# A nanobody against a GIY-YIG domain helix

A protein helix poses a mixed chemical problem. Its nonpolar side chains lie among amides and charges, so a partner must cover the former without stranding the latter away from water. Here the helix belongs to a GIY-YIG domain-containing protein from Pseudomonadota, and the partner is a nanobody.

Target sequence: MELTMKNPTVENLKVLTQEFFSLHWNAVLLGSDYPEWSDIYEFTGSMPNHDKQGVYAFVKNGVVTYIGVGASSNGTGRYAGHGLGKRFQSYSKVVDGRHVPTDPRLVDAGAMITIGFKPEQSYLAYALEMFLIGKMSTEHNINRPSK

Starting nanobody: QVQLVESGGGLVQAGGSLRLSCAVSGRTSGINLTGWFRQAPGKEREFVAGIVKYAGTTYVADSAKGRFTISRDNAKNSVYLQMDSLKPEDTALYYCAAATIVRLELIDSPSGYDYWGQGTQVTVSS

A model of the two together, with the target as the first chain:
Amino acid sequence: MELTMKNPTVENLKVLTQEFFSLHWNAVLLGSDYPEWSDIYEFTGSMPNHDKQGVYAFVKNGVVTYIGVGASSNGTGRYAGHGLGKRFQSYSKVVDGRHVPTDPRLVDAGAMITIGFKPEQSYLAYALEMFLIGKMSTEHNINRPSK
Amino acid sequence: QVQLVESGGGLVQAGGSLRLSCAVSGRTSGINLTGWFRQAPGKEREFVAGIVKYAGTTYVADSAKGRFTISRDNAKNSVYLQMDSLKPEDTALYYCAAATIVRLELIDSPSGYDYWGQGTQVTVSS
Repeated sequence: MELTMKNPTVENLKVLTQEFFSLHWNAVLLGSDYPEWSDIYEFTGSMPNHDKQGVYAFVKNGVVTYIGVGASSNGTGRYAGHGLGKRFQSYSKVVDGRHVPTDPRLVDAGAMITIGFKPEQSYLAYALEMFLIGKMSTEHNINRPSK
Repeated sequence: QVQLVESGGGLVQAGGSLRLSCAVSGRTSGINLTGWFRQAPGKEREFVAGIVKYAGTTYVADSAKGRFTISRDNAKNSVYLQMDSLKPEDTALYYCAAATIVRLELIDSPSGYDYWGQGTQVTVSS
């Protein structure tokens, strides 16, 4: 059977996310209910997980085109006010009560999904982002040098 | 400890259908991957279908595509294999298997699974 491992579909993003949690989520310490990717967000209403730190993906017709993180760069959690909502503000503006994407990559994609962590788990956002970028070939993420 | 109990096997005529069930019990909270394998006499165990628990993604072996469907009932902690358009070459002992660690490249390999059921016999007659 041939598995499509590097195809950047939303379906593969979700499986790779579950792979990450199966390896790195300590359910004894963190509980058994790990976060899930949101439904597709097309800029109507509040972005899912806007009040959380986490990972986001730009999606075009079921294909993941970019993966990024909205989280504090300070690992202590002392300045936890940065999150997915604040990161989204750098890619959009509000016009007549609606969100309008302004970043060309998001405009081209037309949609996004998010996964948000509880504050005490937010350190996993950076690890998850790096894990996903290393496993998927998206259009807009910078390729890392091979060794 | 995790226990897997298969049911739903039996004798069926070619072209017929069966639904296999796998009841998963014990410490199930860490189970992230469930699959079906089969083994005919004198052959190696082969992958039939798999389902990733939370992502919901399914995988079906080429020999079964279009005929077999895997699904999960979250409320019952059960995984099902719907087998349609059965052929005599589908005759085998069918095993349910489960894993705590998901590796995308090992979903179709027995080495990707930690727990195994006893198996249920499926016999397809001409």

All structures here are computed, and each effect on binding is a prediction drawn from them, not a measurement. Residues are numbered sequentially along each chain, without an antibody numbering scheme.

At the start, the nanobody's CDR1 and CDR2 loops meet target Q18, with CDR2 also covering V15. CDR3 lies along target E19, S22 and L23 and reaches toward the N-terminus. Each step makes one or two substitutions in the parent, the best design so far.

## CDR2 and CDR3 along the helix

With Y54->H in CDR2, predicted binding stays about where it was. Histidine packs against target Q18 and Y34 as tyrosine does, suggesting that the smaller ring can do similar work. The backbone hydrogen bond to Q18 disappears, as does some packing on target M1 and L3, while binder T57 gains a hydrogen bond to target E11. The parent is retained.

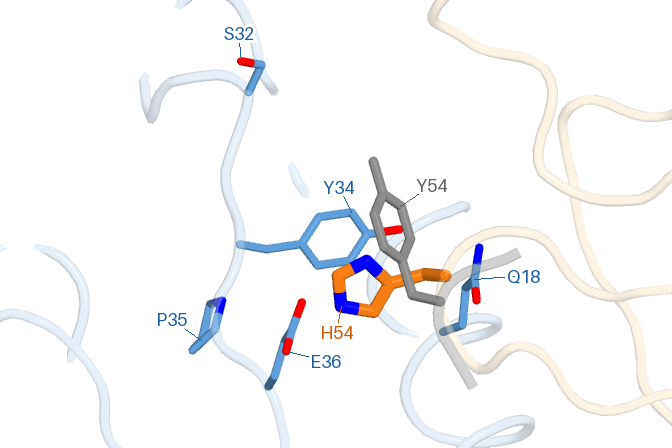
Y54->H near target Q18, Y34 and E36, with the old side chain gray, the new one orange and target residues blue. Here and below, any dashes link polar atoms that lie close in one sampled model; the text goes by what most predictions agree on, which may be fewer bonds.

The V102->P variant is expected to lose affinity. In the parent, this CDR3 valine packs against target E19, and its backbone forms a hydrogen bond with S22. Proline lacks an amide hydrogen and restricts the backbone, either of which could disturb that arrangement. The variant has no reliable modeled placement on the target, so the cause is an inference.

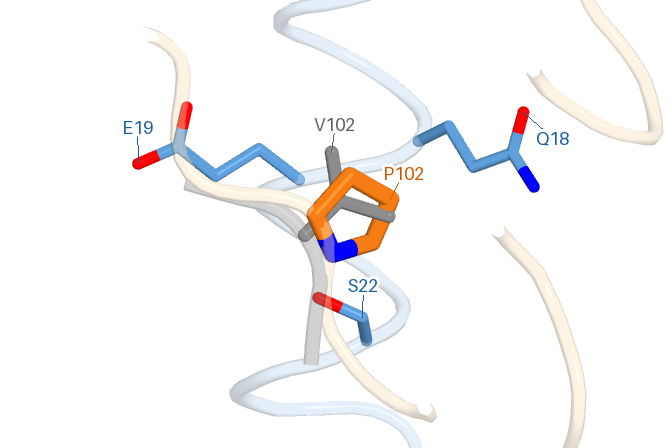
V102->P laid onto the parent's pose, beside target Q18, E19 and S22.

Given V52->N, modeled binding drops. This CDR2 valine rests on target V15 and Q18, whereas the variant finds no convincing fit. Asparagine is similar in size but polar, and probably gives up water without finding a partner on the V15 methyl groups.

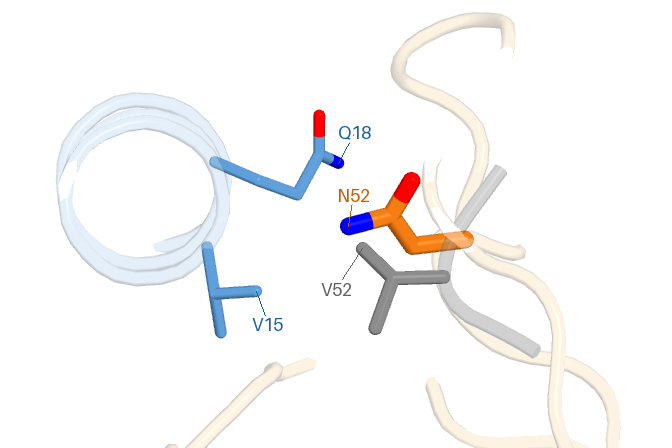
V52->N with target V15 and Q18.

When it comes to I101->G together with L104->I, predicted binding gets worse. Binder I101 covers target S22 and L23, while L104 packs against target M5, V15 and L16 and makes a backbone hydrogen bond to E19. Glycine removes a side chain and loosens the loop, and isoleucine moves a branch closer to the backbone. The resulting complex is uncertain, and either change could be responsible.

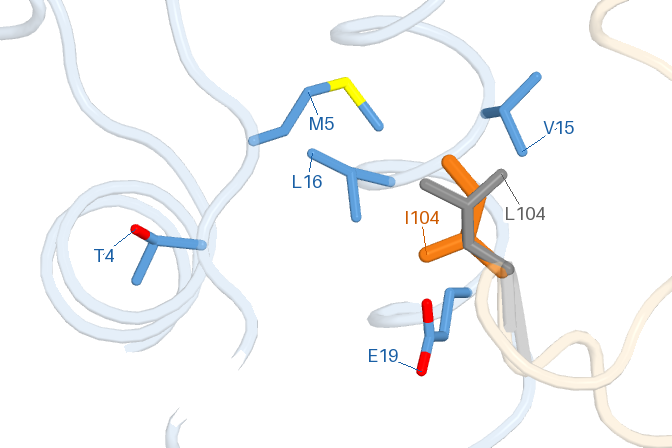
The L104->I substitution among target M5, V15, L16 and E19.

The next step, V52->F, is predicted to cost affinity. Phenylalanine keeps the position nonpolar, yet no dependable pose emerges to replace valine's packing on target V15 and Q18. Taken with the asparagine result, this suggests a space that needs a side chain both nonpolar and compact.

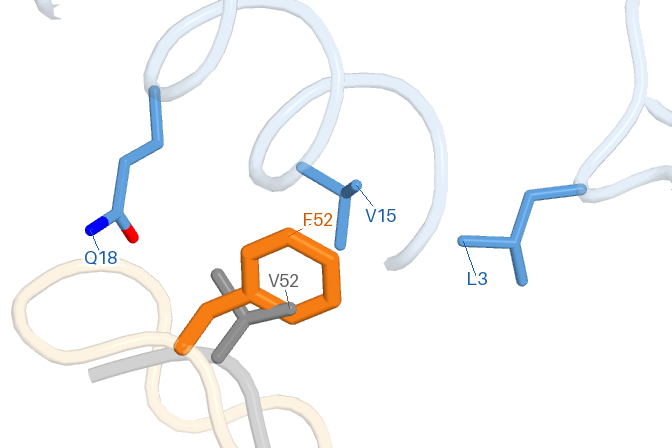
V52->F near target L3, V15 and Q18.

## Around target Q18 and E19

Computed binding falls with R103->N in CDR3. The arginine only grazes target E19, so direct contact does little to explain why the variant's placement becomes uncertain. Its positive charge may help at a distance, since binder E105 lies near E19 and the two acids should repel.

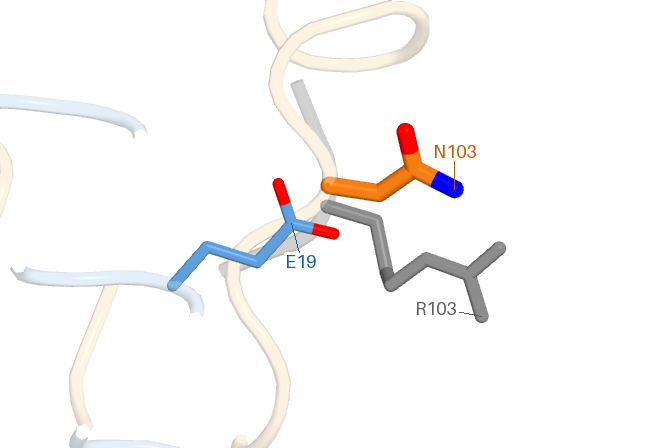
R103->N beside target E19.

For Y54->S, the prediction is weaker binding. Serine keeps a hydroxyl but discards the ring that lies against target Q18 and Y34, and the complex is no longer well defined. Since histidine is tolerated, the likely shortcoming is that serine is too short to cover this surface.

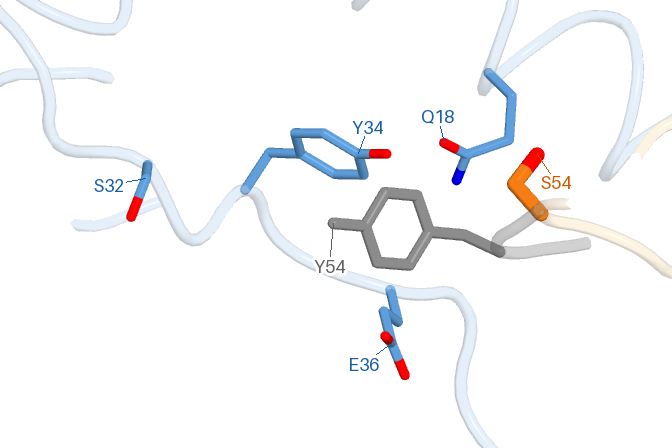
Y54->S with target Q18, Y34 and E36.

The A55->E variant is expected to bind less tightly. The CDR2 alanine sits against target K14 and V15, with its backbone hydrogen-bonded to Q18. Glutamate might in principle pair with K14, but no credible pose shows it doing so. A long, charged side chain probably fits poorly where the loop runs so close to the helix.

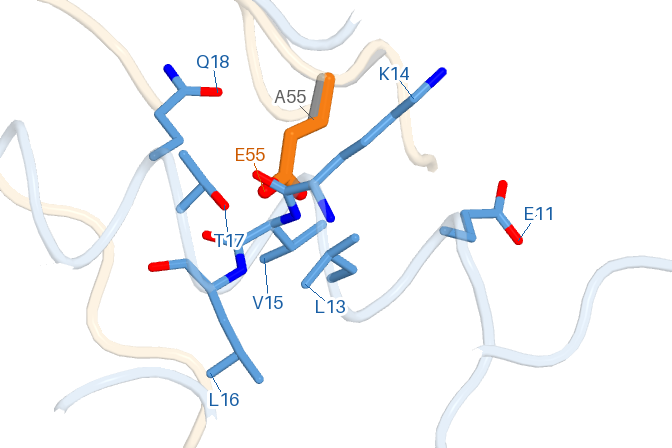
A55->E laid onto the parent's pose, near target E11, K14, V15 and Q18.

Given R103->Y and L104->P together, predicted binding declines. Tyrosine removes the positive charge near target E19. Proline gives up the leucine that reaches target M5, V15 and L16, and may disrupt the backbone hydrogen bond to E19. With no trustworthy pose and neither substitution tested alone, their shares cannot be separated.

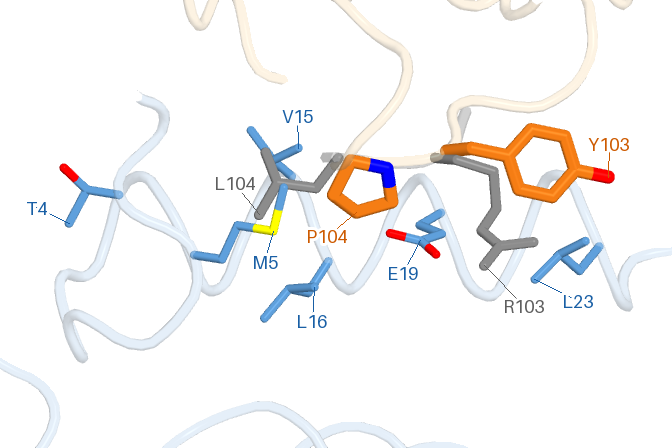
R103->Y and L104->P laid onto the parent's pose, with target M5, V15, L16, E19 and L23.

Pairing V52->N with I107->V also makes modeled binding worse, and leaves the binder's position unresolved. Binder I107, in CDR3, only brushes target L3, and trimming it evidently does not make up for a polar group facing V15. Asparagine alone is already unfavorable, so this step says little about position 107. The starting design remains the parent.

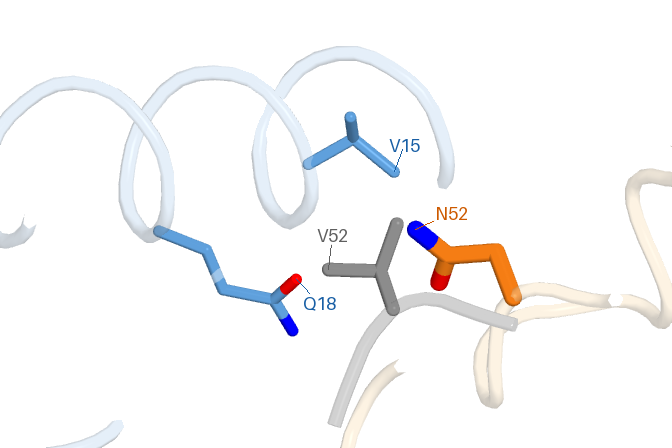
The V52->N substitution facing target V15 and Q18.

## CDR1 and the CDR2 turn

The variant combining N32->V and T57->S is predicted to gain affinity. In CDR1, asparagine's hydrogen bond to target Q18 gives way to light contact between valine and target Q18 and S22. In CDR2, threonine's packing on target V15 is exchanged for a serine hydrogen bond to E11. Binder V102 also comes to rest against Q18. The loops may settle better around that glutamine, though neither substitution can be credited alone. Both are carried into the new parent.

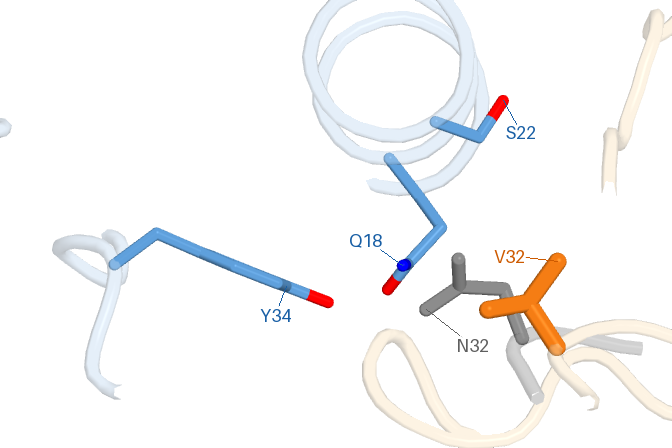
The N32->V substitution near target Q18, S22 and Y34.

Given S57->G, computed binding drops, and the serine stays. Glycine removes the hydroxyl that bonds to target E11 and adds backbone freedom. The variant has no secure placement, which suggests that this parent relies on the hydrogen bond to steady CDR2.

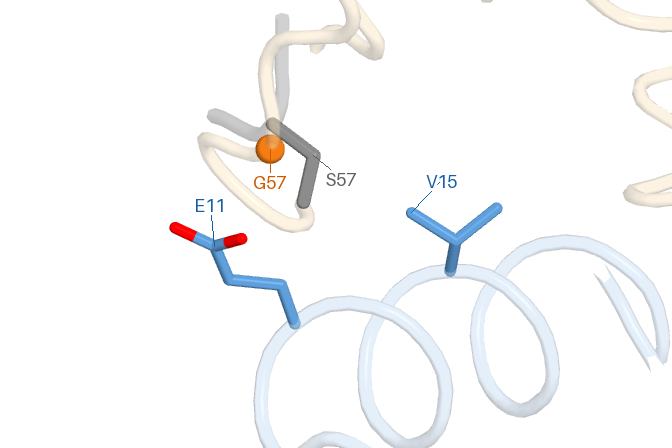
S57->G beside target E11 and V15.

When it comes to Y54->M, predicted binding gets better. Tyrosine in this parent packs only on target Q18 and Y34. Methionine keeps those contacts, adds target K14, T17, F21 and E36, and makes a backbone hydrogen bond to Q18. Its flexible, nonpolar chain seems to enter a recess between the helix and the neighboring loop that the rings do not reach and serine could not fill.

Nearby, binder V32 now packs on target Q18 and S22, and binder A55 trades its packing on target K14 and V15 for a backbone hydrogen bond to K14. M54 joins the parent.

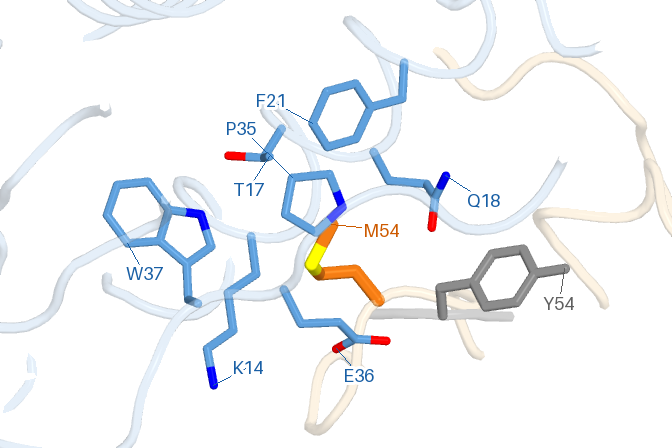
Y54->M among target K14, T17, Q18, F21 and E36.

The V32->L variant is expected to lose a great deal of affinity. Valine now lies directly against target Q18 and S22, and with leucine no convincing complex forms in the model. The extra carbon and more distant branch probably crowd the helix. Asparagine has a similar reach and is accommodated in the starting design, but its end is flat and can hydrogen-bond, and M54 is absent there.

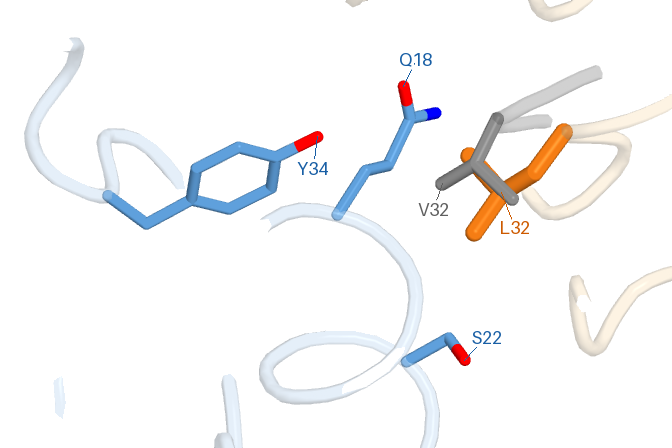
V32->L with target Q18, S22 and Y34.

## From target E11 to S22

With S57->G made in the M54 parent, modeled binding rises. Here the serine has no hydrogen bond to target E11 and only skims E11, K14 and V15, as glycine does in its place. Binder K53 gains a backbone hydrogen bond to target Q18, while packing is lost between binder V32, F47 and Y59 and target S22, M1 and L3, respectively.

The same substitution thus has opposite predicted effects in different parents. A plausible reading is that once the hydroxyl has no partner, it costs little to remove, and glycine lets CDR2 relax against the helix. G57 is carried forward.

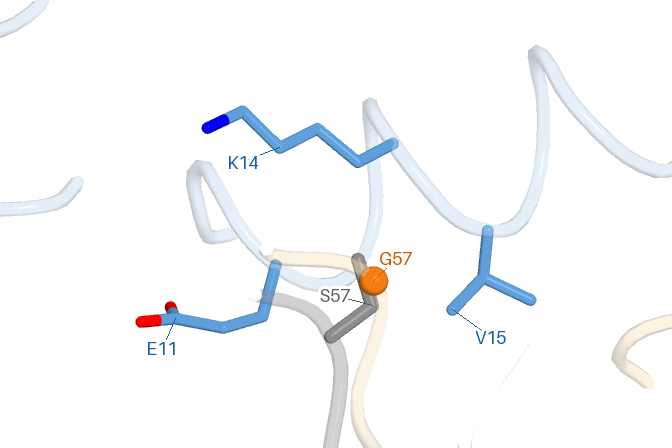
S57->G near target E11, K14 and V15.

For M54->R, predicted binding gets far worse. Arginine is long and flexible like methionine, but would bring a charged group into the recess lined by target T17, F21 and Y34, close to K14. Target E36 offers a possible partner, yet no reliable pose results. The cost of burying the bulky, charged tip is the likely obstacle.

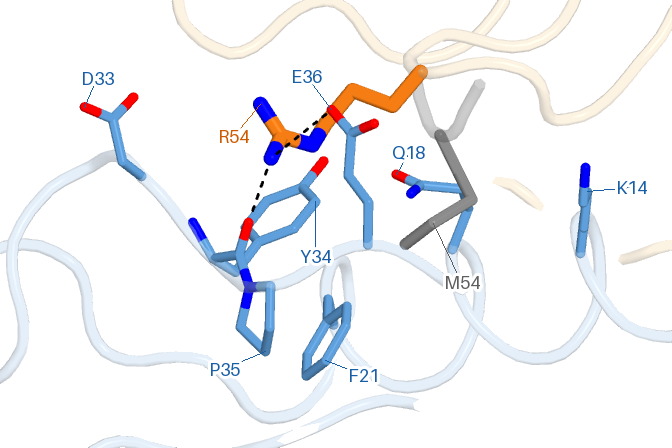
M54->R among target K14, Q18, F21, Y34 and E36.

The V102->W variant is predicted to suffer a large loss of affinity, and its placement is uncertain. Valine packs on target E19 while the backbone lies near enough to hydrogen-bond with S22. An indole ring probably cannot fit without pushing CDR3 away. With the proline result, this suggests that both side-chain size and backbone geometry matter here.

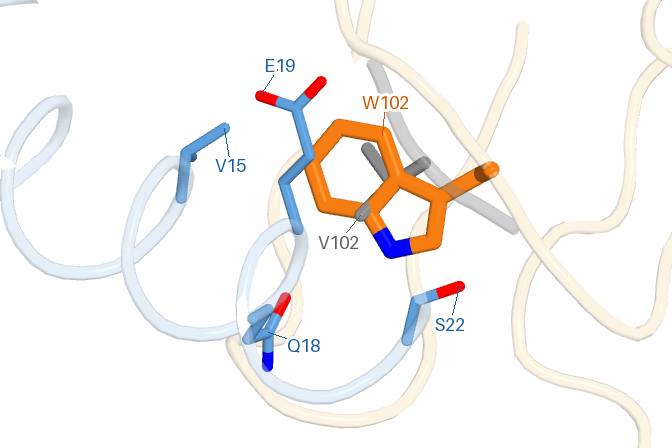
V102->W beside target V15, Q18, E19 and S22.

## The interface as a whole

The best design carries N32->V, Y54->M and T57->G, the last by way of serine. Its predicted binding is far better than that of the start, although the modeled interface is only moderately certain.

Final nanobody: QVQLVESGGGLVQAGGSLRLSCAVSGRTSGIVLTGWFRQAPGKEREFVAGIVKMAGGTYVADSAKGRFTISRDNAKNSVYLQMDSLKPEDTALYYCAAATIVRLELIDSPSGYDYWGQGTQVTVSS

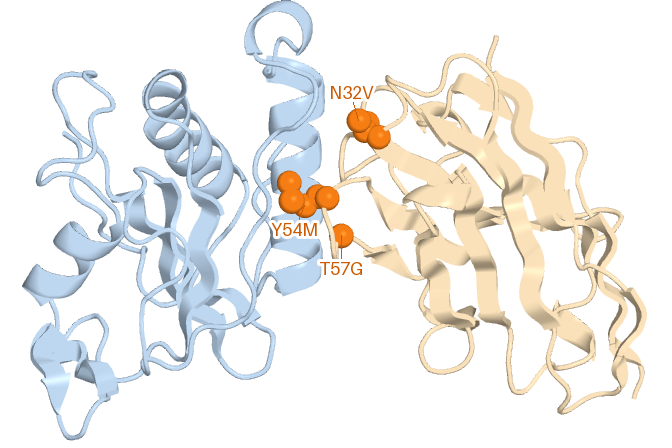
The final complex, with the target pale blue, the binder pale orange and the side chains that differ from the start shown as orange spheres.

The predictions favor a binder that fits closely around target Q18, with backbone hydrogen bonds from binder K53 and M54 and compact nonpolar side chains at 32 and 52. At 54 they favor a long, flexible, uncharged side chain reaching toward target F21 and Y34. Alanine is preferred to glutamate at 55. Glycine is favored at 57 with M54 present, whereas serine is favored in the parent where it bonds to target E11.

In CDR3, the predictions support keeping V102, with its backbone bond to target S22, and R103, which packs on target E19 and L23 in the final model. Binder I101 covers L23, and L104 covers target M5, V15 and L16 while its backbone bonds to E19, though both are varied only in double substitutions. The repulsion expected between binder E105 and target E19 remains untested.

The changes to avoid, by these predictions, are extra bulk at 32, 52 or 102, a polar side chain at 52, a very short or positively charged one at 54, and proline where CDR3 hydrogen-bonds to the helix.